The starting design was a nanobody modelled against a glutathione S-transferase domain protein, which it met with both its CDR loops and its framework.

Target sequence: MNTIVHITTRTDWQAAQRAGEYQHPSLTTDGYIHCSLPTEGQLLMVANAYFAGQPDLVLLVMDRQRLTAPVQDEEFENSGLFFPHVYGSINAAAVLQVLDFLPQADGSFTLPTALSGTHNTAEQEKHPLPRTLVP

Starting nanobody: EVQLLESGGGEVQPGGSLRLSCAASGFIFSNSIMSWYRQAPGKQREWVSVIGKLDRTYYAESVKGRFTISRDNAKNTLYLQMSSLRAEDTAVYYCAKAKNDDEPSFKAYWGQGTLVTVKP

Modelled complex:
């Protein structure tokens, strides 16, 4: 699947646009930027667990083939779930869209409509899936 | 040392109910980000539900309305109340605790799992 996403603040993205690249503190602490597939089990799990109620978030929707830094799909703790890790800054040209990512009134997040068709294409070689995709 | 021990699995009829428990130790339990995952035979593990900061709860669409995640901070125990069970809910269910509660790192401690079988 070529589409990957990253949750960040609007302010941090605006600064990255001026600089031509996006950096995140995880580059120092972990050596890579944590990204996810645009799915309920990856994107929404993270959003609802860590970012509930936060109002100033955007999604960076990226084409992994446009990233200048290496991208590795790495297993989450022997789970069989593989998450995309970007080993370096995110070049602004890799960001295809920036979507508002606002919580509902109860603080929870839902999958933006713009992303629903993307996971269907990349993950459908096996079978059509319900709205929740397998990672 | 973080330890997670699931229990409460078993065989049920379609439409039945089960309550899974996950006894936890080795960390500060309250406000920890904790999840249930499941893995059906021959399939990848999938996320079921999470309880996060401020005890906010979130569910995979396939279980929404049928499953309820909760916890008892006095007993250091995470629960999954499952109702209206279907054959497709048959799986090993895993308790997971996020390694970092402040930033997403996609790292977790996992329990050993408990088997739920919904009879045909």
């Amino acid at each position: 699947m070529n589409t990957i996403v990253h949750i960040t603040t609007r302010t941090d993205w605006q600064a990255a646009q001026r600089a031509g690249e996006y950096q995140h503190p995880s580059l120092t602490t972990d050596g890579y930027i944590h990204c996810s597939l645009p799915t309920e089990g990856q994107l929404l799990m993270v959003a609802n667990a860590y970012f509930a109620g936060q109002p100033d978030l955007v999604l960076l929707v990226m084409d992994r083939q446009r990233l200048t830094a290496p991208v590795q799909d790495e297993e989450f703790e022997n789970s069989g779930l593989f998450f995309p890790h970007v080993y370096g800054s995110i070049n602004a040209a890799a960001v295809l869209q920036v979507l508002d990512f606002l919580p509902q009134a109860d603080g929870s997040f839902t999958l933006p409509t713009a992303l629903s068709g993307t996971h269907n294409t990349a993950e459908q070689e096996k079978h059509p899936l319900p709205r929740t995709l397998v990672p | 040392e973080v330890q997670l021990l699931e229990s409460g699995g078993g065989e049920v009829q379609p439409g039945g109910s089960l309550r899974l428990s996950c006894a936890a130790s080795g960390f500060i339990f309250s406000n920890s980000i904790m999840s249930w995952y499941r893995q059906a035979p021959g399939k990848q593990r999938e996320w079921v539900s999470v309880i996060g900061k401020l005890d906010r709860t979130y569910y995979a669409e396939s279980v929404k309305g049928r499953f309820t995640i909760s916890r008892d901070n006095a007993k250091n125990t995470l629960y999954l109340q499952m109702s209206s069970l279907r054959a497709e809910d048959t799986a090993v269910y895993y308790c997971a605790k996020a390694k970092n509660d402040d930033e997403p790192s996609f790292k977790a401690y996992w329990g050993q799992g408990t088997l739920v079988t919904v009879k045909p």

All structures and binding effects were computed rather than measured. Residues are numbered sequentially along each chain, not by an antibody scheme.

The binder's Ile33, Trp47, Val50 and Tyr58 lay along a helical stretch of the target between Glu40 and Tyr50. In CDR3, Phe106 sat among target His34, Val46, Phe76 and Phe83, while Lys99 formed a salt bridge with target Glu77. Framework residues Tyr37, Arg45 and Trp110 covered the target segment from Phe76 to Leu81.

## Step 1: Ile33Phe and Val50Met

Together, Ile33Phe in CDR1 and Val50Met in CDR2 ranked lower than the start. Both original residues had touched target Ala49, and Ile33 also met target Tyr50. The variant could not be placed reliably. Larger side chains may have crowded the helix, but neither swap was tested alone.

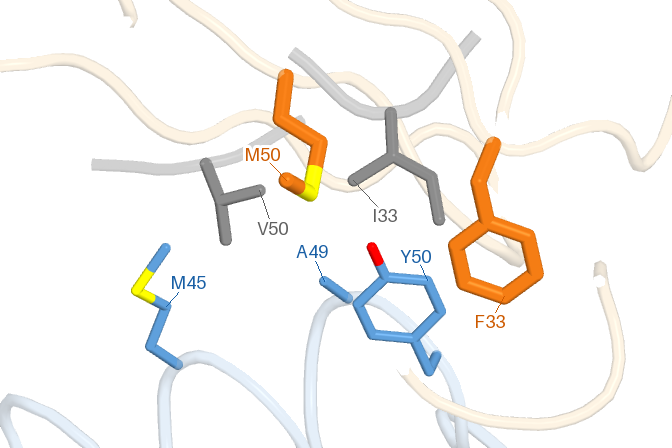
Ile33Phe and Val50Met near target Met45, Ala49 and Tyr50, with old side chains gray, new ones orange and target residues blue. These views use one predicted model apiece and draw its polar contacts as dashes; the description keeps to bonds found in a majority of the models.

## Step 2: Tyr58Asn

Tyr58Asn in CDR2 left the ranking about the same and was not kept. Tyrosine had rested against target Asn48 and Ser108, whereas asparagine only grazed target Leu44, Met45 and Asn48. The binder also lost its Lys99 salt bridge and Trp110's contact with target Phe76. The contacts did not explain why this cost so little.

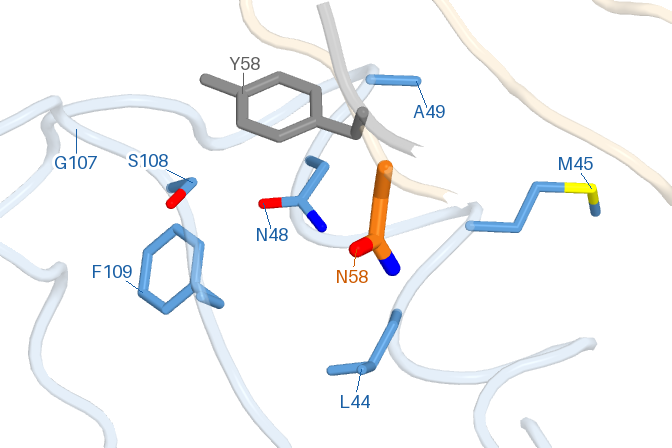
Tyr58Asn near target Leu44, Met45, Asn48 and Ser108.

## Step 3: Tyr58Asn and Asp101Trp

Pairing Tyr58Asn with Asp101Trp in CDR3 was computed to be unfavorable. Asp101 had only brushed target Tyr50, and no dependable pose emerged after the swaps. Since Tyr58Asn alone was neutral, the bulky tryptophan was the likelier cause, at least in this combination.

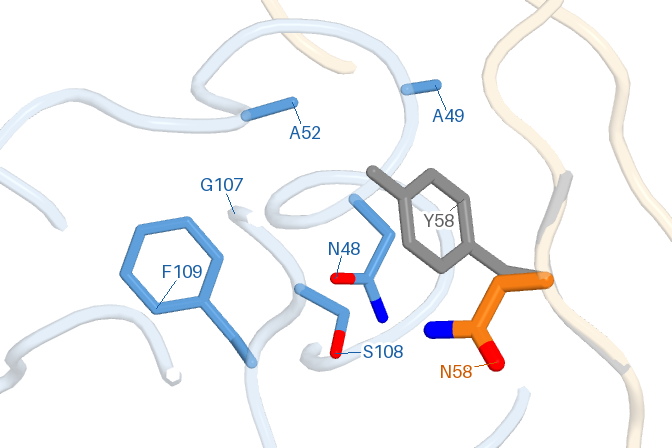
Tyr58Asn laid onto the earlier pose, near target Asn48, Ala49 and Ser108.

## Step 4: Tyr58Arg and Ser105Phe

The modelled interaction got weaker with Tyr58Arg and Ser105Phe. One swap put a charge where tyrosine had met target Asn48 and Ser108. The other enlarged a CDR3 residue that had skimmed target His34 and Tyr50. The resulting pose was uncertain, and their effects could not be separated.

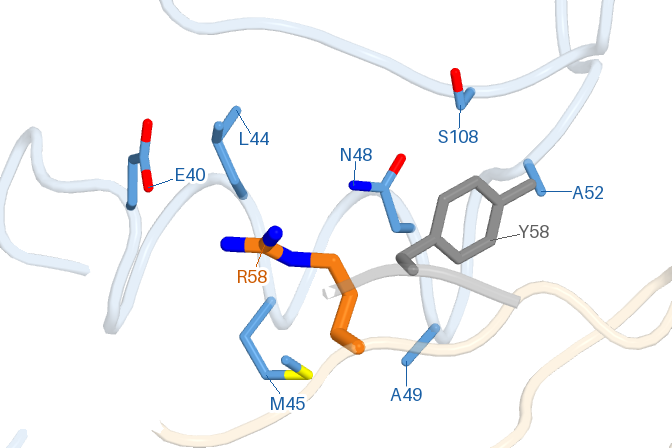
Tyr58Arg near target Leu44, Met45, Asn48 and Ser108.

## Step 5: Asp101Ser

The predicted effect of Asp101Ser was neutral. Like aspartate, serine scarcely reached target Tyr50, but the binder shifted. It gained packing against target Ala52 and Met45 and a hydrogen bond to target His24, while losing framework contacts with target Leu81, Ser79 and Glu40. These changes may have cancelled out, and the start remained the working design.

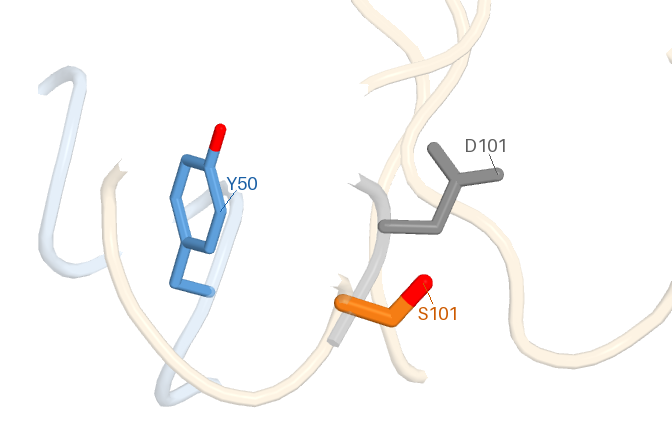
Asp101Ser beside target Tyr50.

## Step 6: Tyr58Gly and Phe106Trp

With Tyr58Gly and Phe106Trp, the variant ranked far higher and became the working design. Tryptophan kept the contacts with target His34, Val46 and Phe83, traded Phe76 for Ser36 and Met45, and hydrogen-bonded to the backbone of target Cys35. Its larger ring carries an NH donor that phenylalanine lacks. Gly58 hardly touched target Asn48, while binder Gln44 and Trp47 gained contacts with target Leu81 and Leu44, respectively. Either swap, or both, could have driven the gain.

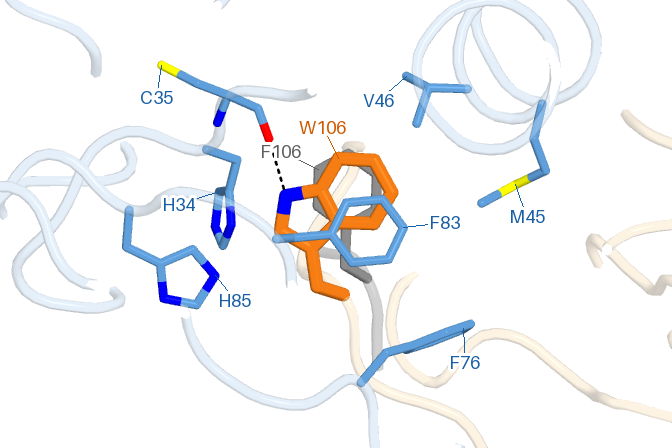
Phe106Trp among target His34, Cys35, Met45, Val46 and Phe83.

## Step 7: Arg56Glu and Thr57Tyr

The CDR2 swaps Arg56Glu and Thr57Tyr were computed to be strongly unfavorable. Arg56 had leaned on target Ala52, and Thr57 had lightly touched target Asn48 and Ser108. No reliable pose was found. Repulsion between glutamate and target Asp106 was one possible cause, and crowding by tyrosine another.

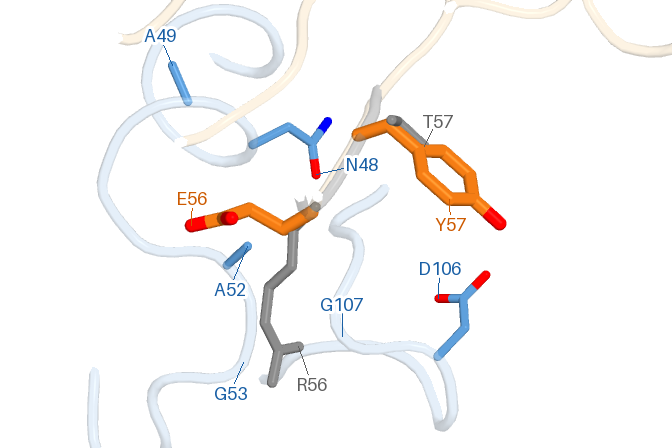
Arg56Glu and Thr57Tyr laid onto the earlier pose, near target Asn48, Ala52 and Asp106.

## Step 8: Gly58Asn

Gly58Asn ranked far lower than the working design. Glycine had made little contact with target Asn48, and the variant could not be positioned with confidence. Asparagine had been tolerated in the starting design, so the arrangement reached in step 6 may have depended on glycine's small size or backbone freedom.

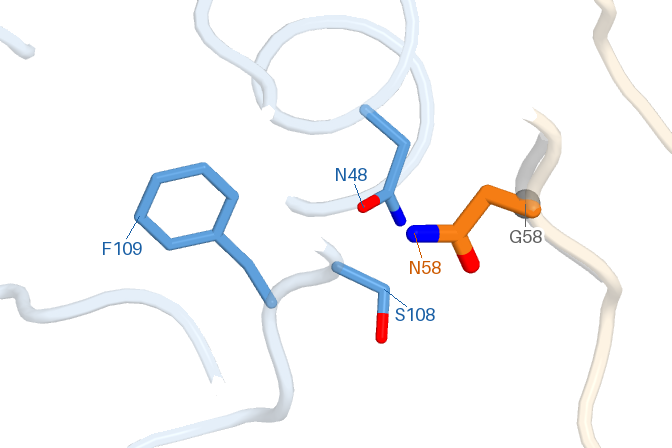
Gly58Asn laid onto the earlier pose, near target Asn48, Ser108 and Phe109.

## Step 9: Lys107Arg

The modelled interaction was essentially unchanged by Lys107Arg in CDR3, and the swap was not carried forward. Arginine retained lysine's packing against target Glu77 and added a salt bridge to it. The cost of stripping water from the charges may have offset the new pairing.

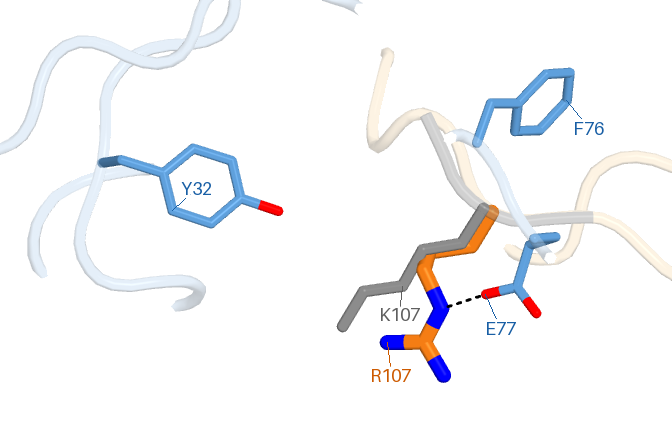
Lys107Arg near target Tyr32, Phe76 and Glu77.

## Step 10: Asp101Lys

Asp101Lys had a large negative predicted effect. Aspartate's marginal contact with target Tyr50 did not explain this, and the variant gave no trustworthy pose. Taken with the earlier serine and tryptophan variants, the result suggested that this loop position accommodated short side chains more readily than large ones.

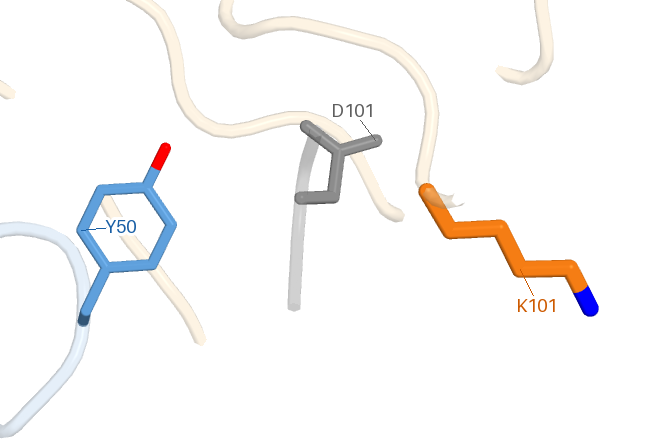
Asp101Lys laid onto the earlier pose, beside target Tyr50.

## Step 11: Glu103Pro and Trp106Leu

Combining Glu103Pro and Trp106Leu in CDR3 weakened the modelled interaction. Proline settled against target His24, which glutamate had only grazed, and binder Arg56 gained a hydrogen bond to the backbone of target Ala52. Leucine touched target Val46, Phe76 and Phe83, but lost tryptophan's contacts with His34, Ser36 and Met45 and its bond to Cys35. Those losses or a stiffer loop could have been responsible.

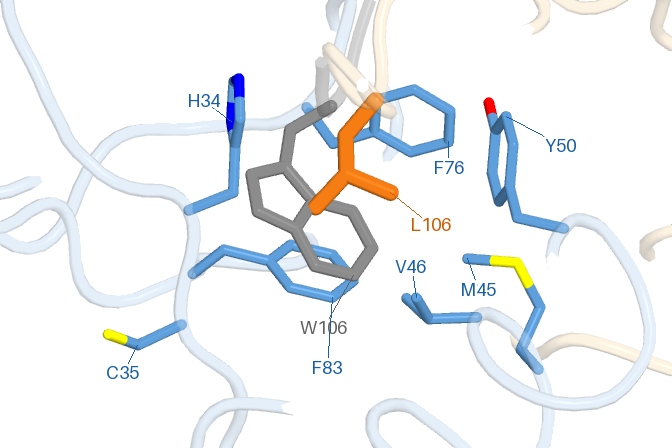
Trp106Leu among target His34, Cys35, Val46, Phe76 and Phe83.

## Step 12: Trp106Pro

Trp106Pro was computed to be strongly favorable and entered the working design. Proline gave up tryptophan's contacts, instead resting on target His85 and forming a backbone-to-backbone hydrogen bond with target Glu77. The backbone of binder Glu103 gained a hydrogen bond to target Tyr50, and binder Pro104 reached target His34, although Lys107 lost its packing on target Glu77. Proline restricts backbone rotation, so it may have held CDR3 in a better-fitting shape.

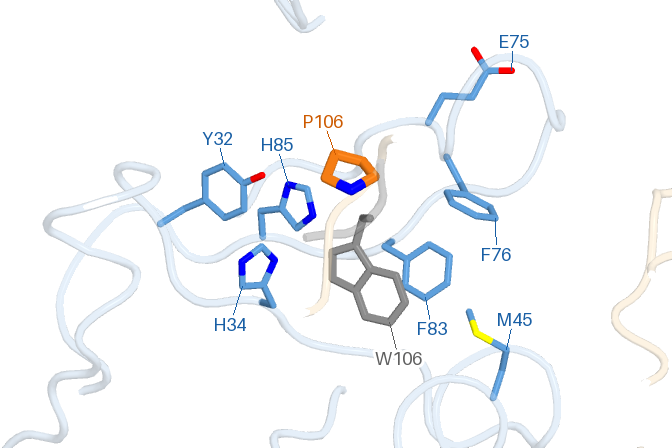
Trp106Pro near target His34, Phe76, Phe83 and His85.

## Step 13: Arg56Ile and Pro106Met

The variant carrying Arg56Ile and Pro106Met ranked far lower. Isoleucine touched target Asn48, Ala52 and Ser108 but could not keep arginine's hydrogen bond to the backbone of target Asp106. Methionine met target Glu75, Phe76, Phe83 and His85, without proline's backbone bond to Glu77. The binder shifted, gaining loop contacts around target Ala49 to Ala52 and losing framework contacts with target Gly80, Leu81 and Glu40. The added packing apparently did not compensate, though neither swap could be singled out.

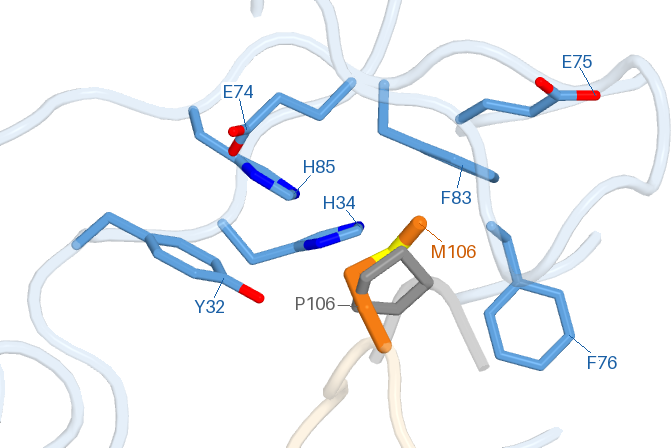
Pro106Met near target Glu75, Phe76, Phe83 and His85.

## Step 14: Ala108Ser

After Ala108Ser in CDR3, the modelled interaction got much weaker. Both side chains lay against target Phe76, and binder Arg45 gained a contact with target Ser79, so the contacts alone did not explain the drop. Placing a polar hydroxyl against the aromatic ring may have been costly.

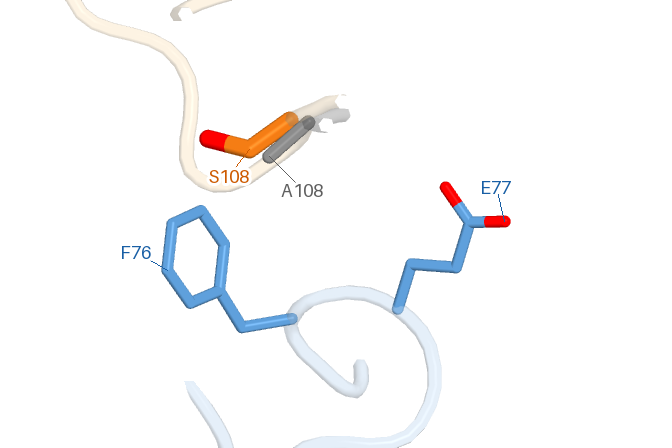
Ala108Ser beside target Phe76 and Glu77.

## Step 15: Gly52Asp

The predicted effect of Gly52Asp in CDR2 was strongly negative. Glycine had just reached target Ala49, whereas aspartate touched target Pro70 in a different pose. There was probably too little room for a charged side chain against the target helix.

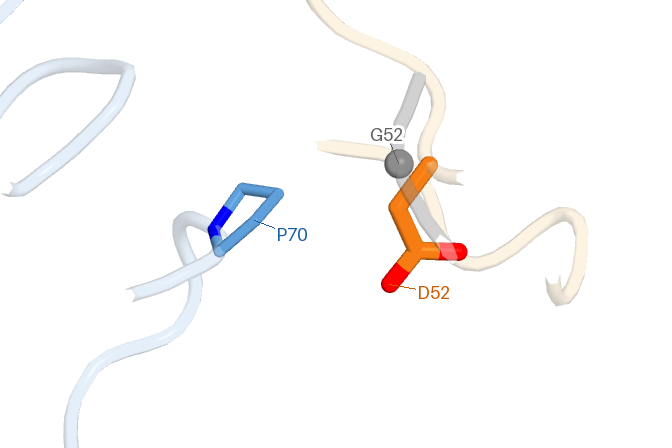
Gly52Asp near target Pro70, with the old binder laid onto the new pose.

## The final design and the target's preferences

The best design was that of step 12. It carried Tyr58Gly and Phe106Pro relative to the start, ranked far higher, and had a confidently predicted interface.

Final nanobody: EVQLLESGGGEVQPGGSLRLSCAASGFIFSNSIMSWYRQAPGKQREWVSVIGKLDRTGYAESVKGRFTISRDNAKNTLYLQMSSLRAEDTAVYYCAKAKNDDEPSPKAYWGQGTLVTVKP

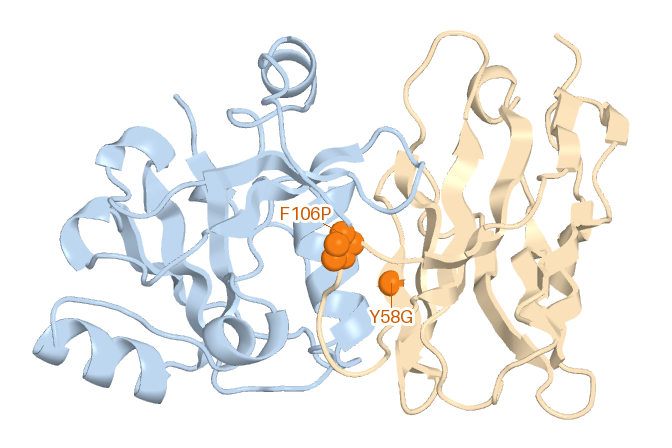
The final complex, with the target pale blue, the binder pale orange and side chains that differ from the start as orange spheres.

The predictions favored a binder that covered two parts of the target. Along the helical stretch, the binder's nonpolar Ile33, Trp47, Val50 and Pro104 supplied packing, while the backbones of Glu61, Asn100 and Glu103 bonded to target Glu40 or Tyr50. Around target Phe76 and Glu77, the favored design used aromatic Tyr37 and Trp110, small nonpolar Ala108 and positively charged Lys99. Binder Gln44 and Arg56 added hydrogen bonds to the target backbone. Many of these positions were never varied alone, so their roles rested on modelled contacts.

At binder position 106, proline ranked highest, suggesting that loop shape mattered more than bulk. The predictions also favored glycine at binder position 52, glycine at 58 alongside the altered CDR3, and a short side chain at 101. They disfavored a hydroxyl at 108, joint enlargement of 33 and 50, and both paired swaps that removed Arg56.